User: The target is an HTH hxlR-type domain-containing protein, and the site mixes greasy side chains with charged ones. How does a minibinder cover the first kind while accommodating the second?

Target: MQVEAENHPPHAREHPNHHMAIMKERTQSTCPLCYSLDVFGDKWTLLIIRDVLLGEKRNYRDFAKSSEGIATNILADRLKHLVEQGMLIREDDPGSGTQTLYLPTEKALALMPVIDAMTKWGLEHGPDRLKPPAGWSLE

Starting binder: MPSRRLRLVRRFWRLKRRFRERGVSDVDFYAENAGADRAGSELDDHERFLDGAERFLDELAAQ

Backbone model:
Amino acid sequence: MQVEAENHPPHAREHPNHHMAIMKERTQSTCPLCYSLDVFGDKWTLLIIRDVLLGEKRNYRDFAKSSEGIATNILADRLKHLVEQGMLIREDDPGSGTQTLYLPTEKALALMPVIDAMTKWGLEHGPDRLKPPAGWSLE
Amino acid sequence: MPSRRLRLVRRFWRLKRRFRERGVSDVDFYAENAGADRAGSELDDHERFLDGAERFLDELAAQ
Repeated sequence: MQVEAENHPPHAREHPNHHMAIMKERTQSTCPLCYSLDVFGDKWTLLIIRDVLLGEKRNYRDFAKSSEGIATNILADRLKHLVEQGMLIREDDPGSGTQTLYLPTEKALALMPVIDAMTKWGLEHGPDRLKPPAGWSLE
Repeated sequence: MPSRRLRLVRRFWRLKRRFRERGVSDVDFYAENAGADRAGSELDDHERFLDGAERFLDELAAQ
């Protein structure tokens, strides 16, 4: 019996009380797009990367001030994920004592064309109120 | 003492801003870094790119 595709109605996954871990077995895809989605296919993950590349943010406090309002538990989880995926390196901030910095690797810097393309698509197809992120371009 | 990575990241963003002042978009600056010759470690490759970018700006200032 084949496992269904990744089509999930939202309320279908909330689950009966008995065995909730139904059917979400990991699949080893060979598709590079699937790998990319595993790394940065999440709204909050991409917004953190935007803030690093365009906002030059480096510490937890600056990420927490995002205008989109990321919850603290989600922010912590996504920063851990980005470190685990080799996108960020954690280091102690020598200037501020015990503050942790999250510094980009080449793997993170290489996402700039992706961020750029997504922004251009959103500006072209989205509502007129949208504006480019700060630091995205000269104009 | 700041780590090598922290020093190079600060330098990268400082040069990005200097290039932006000369009309080079952030996208183009990042693309030039991504296209640099990848012959050494990640930080060595980044440092080589930044050295070249800084030499370019220094040459323009000397004209």

Expert: Burying nonpolar surface is generally favorable, but a charge taken out of water needs a partner. Every structure and outcome here is a computed prediction, with no binding measurement behind it. Each step is compared with the incumbent, the best design so far.

User: The binder's L6 rests on target L101 and L103, while R20 grazes target G135. What does L6I/R20H do?

Expert: It ranks far worse, with no reliable placement on the target. The damage cannot be assigned to either replacement.

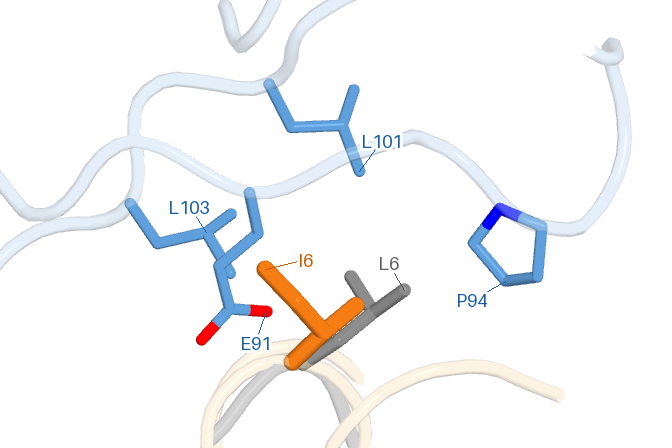
L6I overlaid on the earlier pose near target E91, P94, L101 and L103, with the old side chain gray, the new one orange and target residues blue. Dashes in these pictures mark polar contacts in a single prediction; the description keeps to bonds found in a majority of the models.

User: And V24I/E42R? Loop residue V24 has no steady partner. E42, in helix 3, lies against target T105 and E106 and hydrogen-bonds to the latter's backbone.

Expert: This is predicted to be very harmful, leaving the pose uncertain. Arginine's side chain cannot accept a backbone hydrogen bond as glutamate can, a plausible cause, though V24I may contribute.

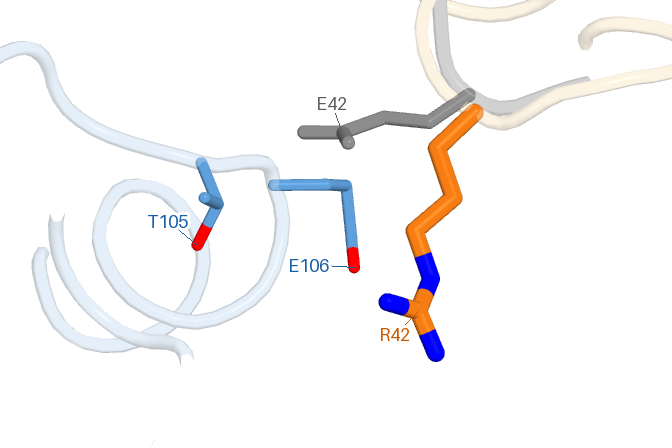
E42R overlaid on the earlier pose, beside target T105 and E106.

User: H46, also in helix 3, touches target E106. What about H46L?

Expert: It is predicted to be harmless, but brings no clear gain and is not kept. Leucine only brushes target E106 and L109. Elsewhere, binder Y30 loses its hydrogen bond to the target's L53 backbone, and binder R10 comes near the similarly charged target R58.

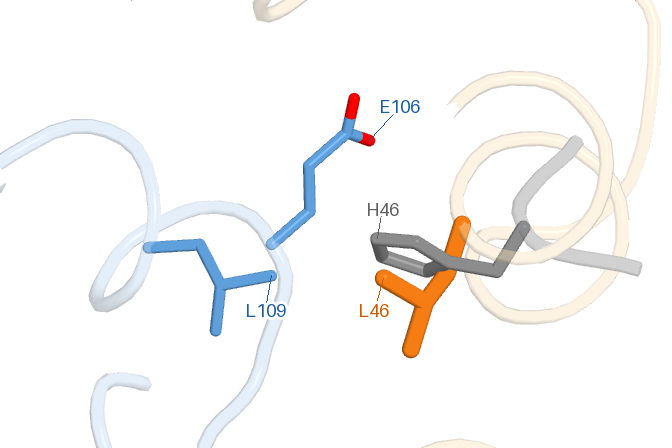
H46L with target E106 and L109.

User: W13, in helix 1, sits against target V52, E56 and R58. How does W13V/H46L fare?

Expert: It ranks worse. The binder shifts, with V13 reaching only target E56 and L46 meeting target L109. Since H46L alone is neutral, losing the broad tryptophan ring is the likely cause.

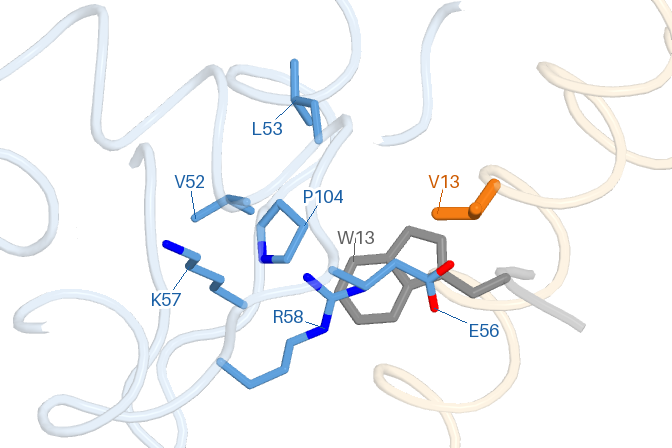
W13V with target V52, E56 and R58.

User: What if leucine takes that same spot, in W13L/H46L?

Expert: The variant is predicted to bind far worse, and no dependable complex emerges. With valine also falling short, position 13 seems to need more than a greasy side chain.

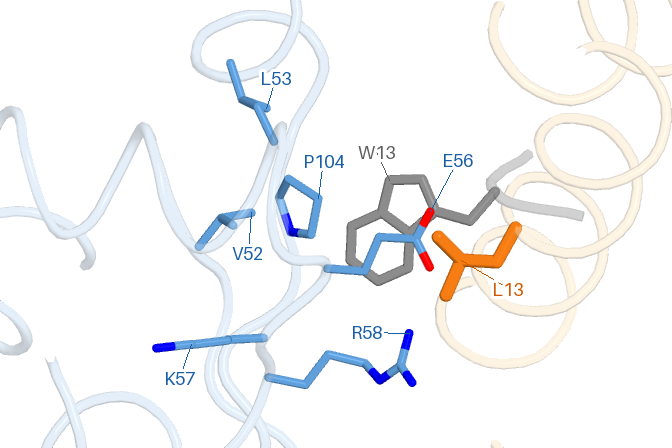
W13L overlaid on the earlier pose, near target V52, E56 and R58.

User: Loop residue S3 hydrogen-bonds to target E91, and V9 in helix 1 touches target P104. What about S3H/V9F?

Expert: It ranks far worse, without a trustworthy pose. Phenylalanine may crowd a space suited to valine, or histidine may disrupt the serine's bond.

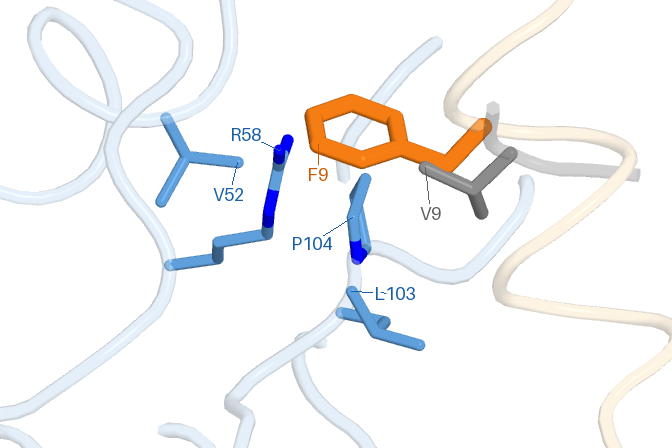
V9F with target V52, R58, L103 and P104.

User: And R10E/H46L? R10, in helix 1, has no consistent target contact, and H46 still leans on target E106.

Expert: The pair ranks better and becomes the incumbent. E10 forms a salt bridge with target R58, and L46 settles on target L109. Because H46L alone changes little, the gain probably comes from offering that arginine an opposite charge, perhaps with the leucine's help.

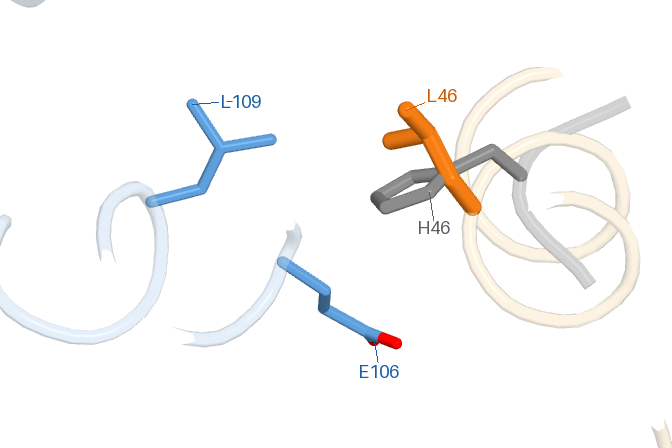
H46L beside target E106 and L109.

User: R5, in helix 1, lies along target I89 and L103 and hydrogen-bonds to the backbone of target P104. What does R5L do?

Expert: It is predicted to be very harmful. Leucine keeps both packing partners and adds target E91, but the hydrogen bond is gone. Arginine apparently matters for its polar tip as well as its nonpolar stem.

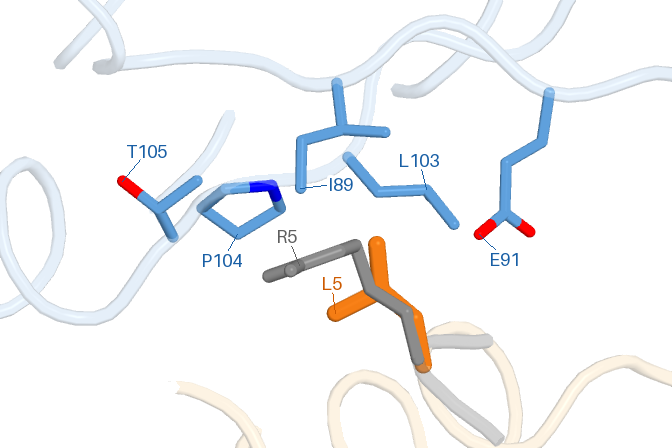
R5L with target I89, E91, L103 and P104.

User: Its neighbor L6 now covers target P94, L101 and L103. How about L6S?

Expert: It ranks about the same, so the incumbent stays. Serine merely skims target E91 and L103, which suggests that leucine's packing is dispensable, though a new hydrogen bond from binder Y30 to target E106 may compensate.

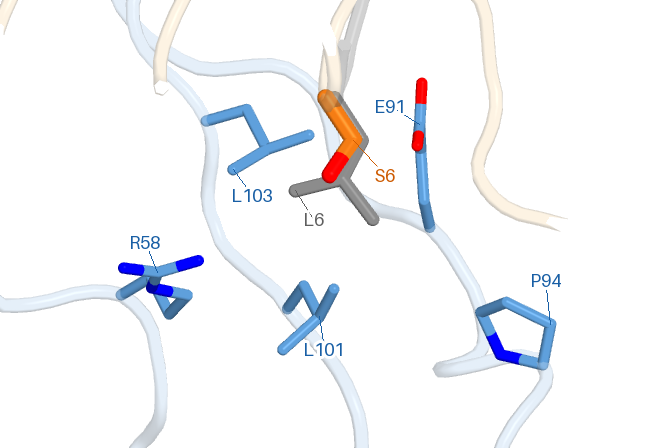
L6S with target E91, P94, L101 and L103.

User: V9 touches target P104, and R20, also in helix 1, rests on target G135 and S137. What follows from V9Y/R20L?

Expert: Predicted binding is far worse, with no settled pose. Both variants with an aromatic ring at position 9 fare badly, consistent with crowding, but each carries a second replacement.

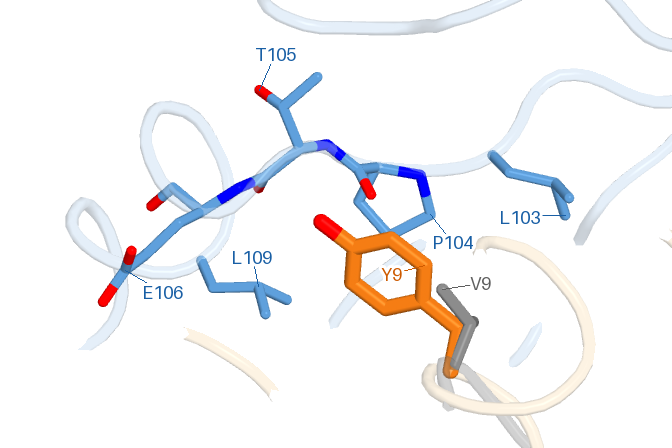
V9Y overlaid on the earlier pose, near target L103, P104 and L109.

User: Y30, in helix 2, spans target L109, A110, M112 and P113. And Y30F?

Expert: It is predicted to be harmless, though it is not carried forward. Phenylalanine retains target M112 and P113, so the hydroxyl seems unnecessary on this nonpolar patch.

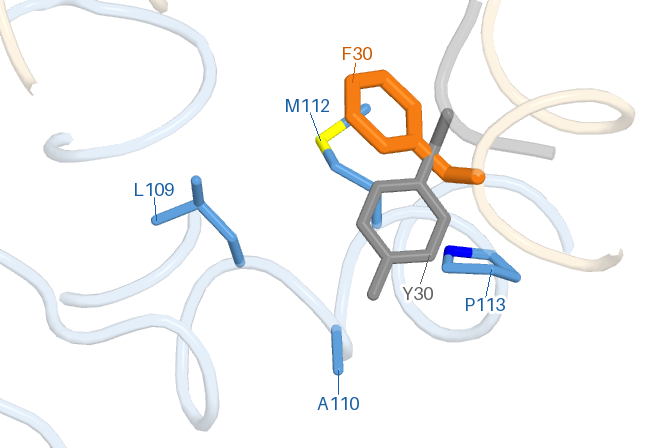
Y30F with target L109, A110, M112 and P113.

User: What about L6S/E42K, which alters the leucine on target P94, L101 and L103 and the glutamate bonded to the target's E106 backbone?

Expert: It ranks far worse and cannot be placed reliably. L6S alone is tolerated, which points to E42K. Like arginine, lysine has no side-chain acceptor for that hydrogen bond.

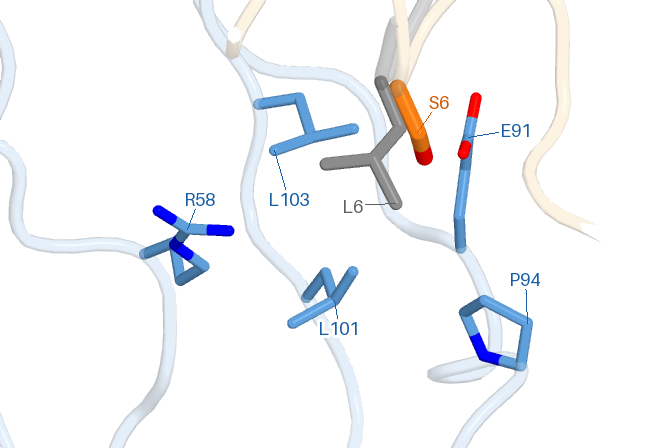
L6S overlaid on the earlier pose, near target P94, L101 and L103.

User: In helix 1, R5 and K16 hydrogen-bond to the target backbone at P104 and G135, respectively. How does R5T/K16F do?

Expert: The pair is predicted to be very harmful, and its pose is unresolved. Losing R5 could be enough, judging from R5L, but the share due to K16F is unknown.

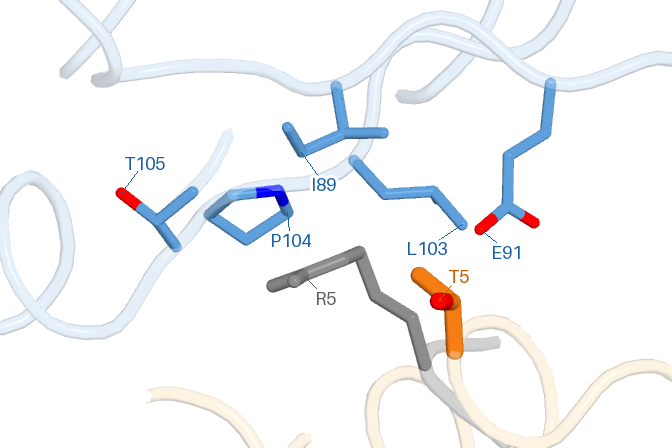
R5T overlaid on the earlier pose, near target I89, L103 and P104.

User: In this incumbent, W13 hydrogen-bonds to the backbone of target V52 and presses on target E56 and R58. What does W13V do alone?

Expert: It ranks far worse, with no convincing arrangement. Valine offers neither the flat ring nor its NH donor, and both losses plausibly matter.

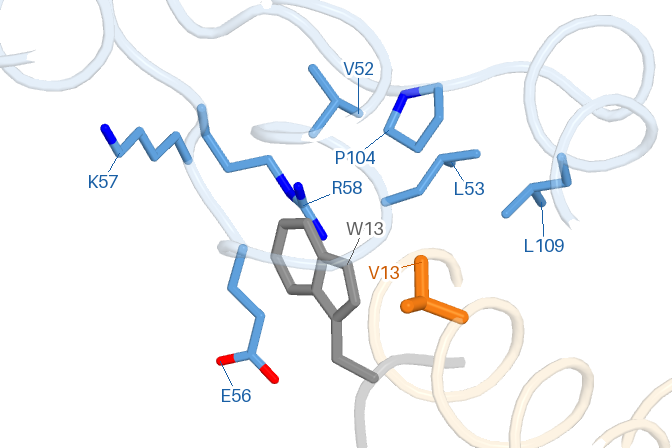
W13V among target V52, E56, R58 and L109.

User: F12, in helix 1, meets target L109 and M112, while loop residue R38 pairs with target E106. What about F12V/R38K?

Expert: It is predicted to bind far worse, and its contacts are uncertain. Valine may leave the nonpolar patch underfilled, or lysine may make a poorer salt bridge. This step cannot separate them.

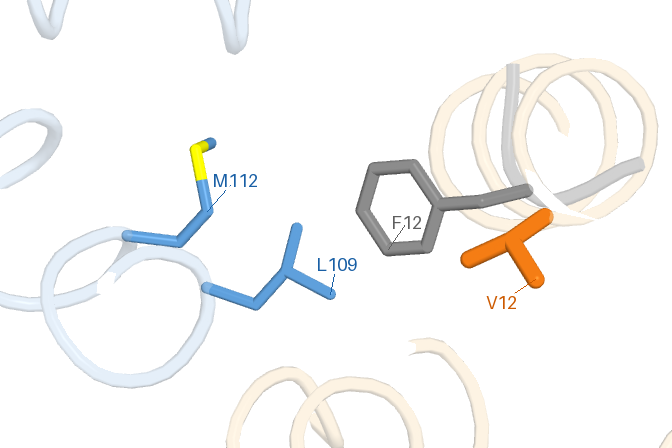
F12V with target L109 and M112.

User: And R5E/R17E? R5 holds the target's P104 backbone, and R17, farther along helix 1, forms a salt bridge with target E56.

Expert: The double reversal ranks far worse and yields no credible pose. Glutamate cannot donate R5's hydrogen bond, and at position 17 it would face another acid, so either could be responsible.

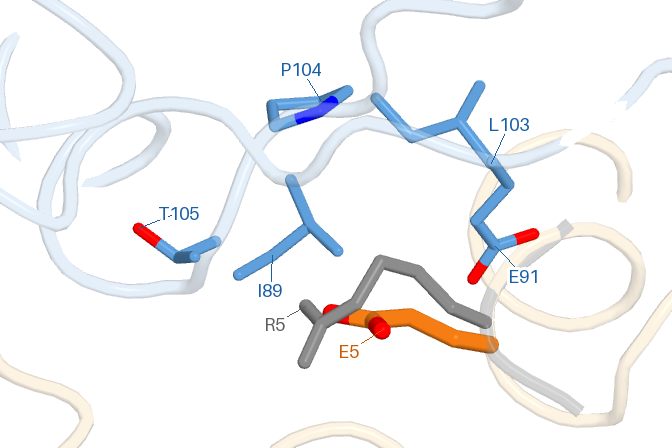
R5E overlaid on the earlier pose, near target I89, E91, L103 and P104.

User: D45, in helix 3, sits close to target E106, another acid. What does D45R do?

Expert: It is predicted to be helpful and joins the incumbent. R45 lies against target E106 and forms a salt bridge with it, probably turning repulsion into attraction.

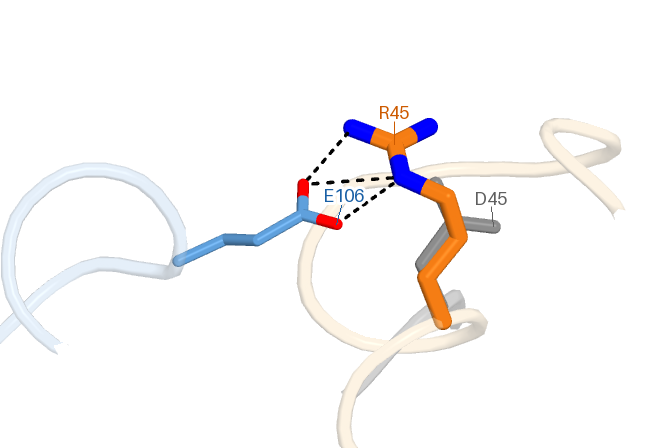
D45R with target E106.

User: R20 still rests on target G135 and S137, and E42 on target T105 and E106. How about R20M/E42D?

Expert: It ranks worse. M20 keeps only target G135. D42 preserves the backbone hydrogen bond, but its charge sits near that of target E106. The shorter acid may fit less comfortably, although R20M and contact changes elsewhere cloud the explanation.

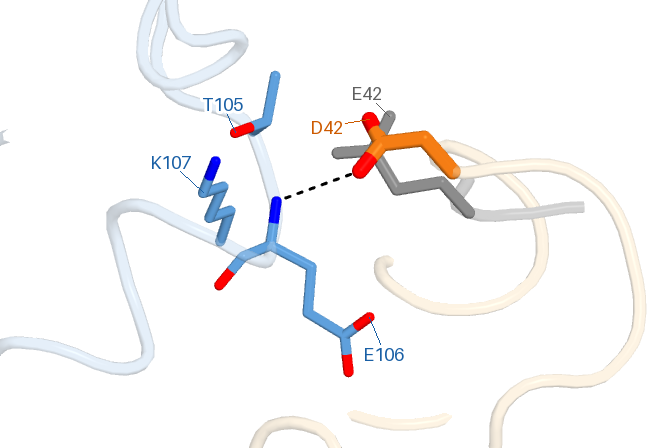
E42D with target T105, E106 and K107.

User: D26, in helix 2, touches target M112 and S137 and hydrogen-bonds to the latter's backbone. What about D26W?

Expert: It ranks far better and becomes the incumbent. W26 contacts only target M112, while binder K16 leaves target G135 to pack against target L54 and form a salt bridge with target E56. A large ring may suit methionine better than a carboxylate does, but the contacts do not fully explain so large a gain.

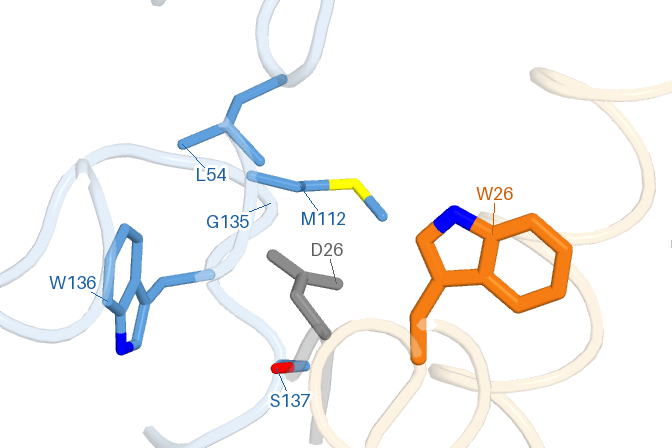
D26W with target L54, M112, G135 and S137.

User: Which design leads overall, and what does this target want from a binder?

Expert: The leader carries R10E/D26W/D45R/H46L and ranks far better than the start, with a confidently predicted interface.

Its sequence: MPSRRLRLVERFWRLKRRFRERGVSWVDFYAENAGADRAGSELDRLERFLDGAERFLDELAAQ

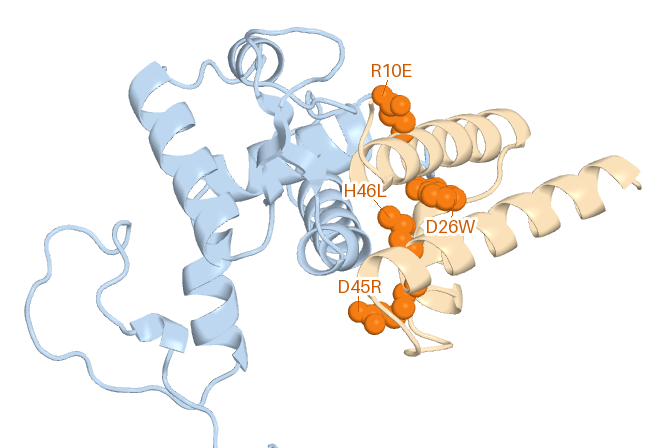
The whole final complex, with the target pale blue, the binder pale orange and side chains that differ from the start as orange spheres.

The predictions favor side chains that both pack and hydrogen-bond to the target's backbone: arginine at binder position 5, tryptophan at 13 and, on less direct evidence, glutamate at 42. Around these, they favor complementary charges, with binder E10 facing target R58 and binder R45 facing target E106. The binder's K16, R17 and R38 also form salt bridges, though none is tested alone.

Against the nonpolar stretch from target L109 to P113, the favored design places F12, W26, Y30 and L46, with the clearest support for W26. Position 30 tolerates phenylalanine, and position 6 tolerates serine. The predictions argue against leucine at 5, smaller aliphatic residues at 13, a positive charge at 42, an acid at 45 and, more tentatively, an aromatic ring at 9.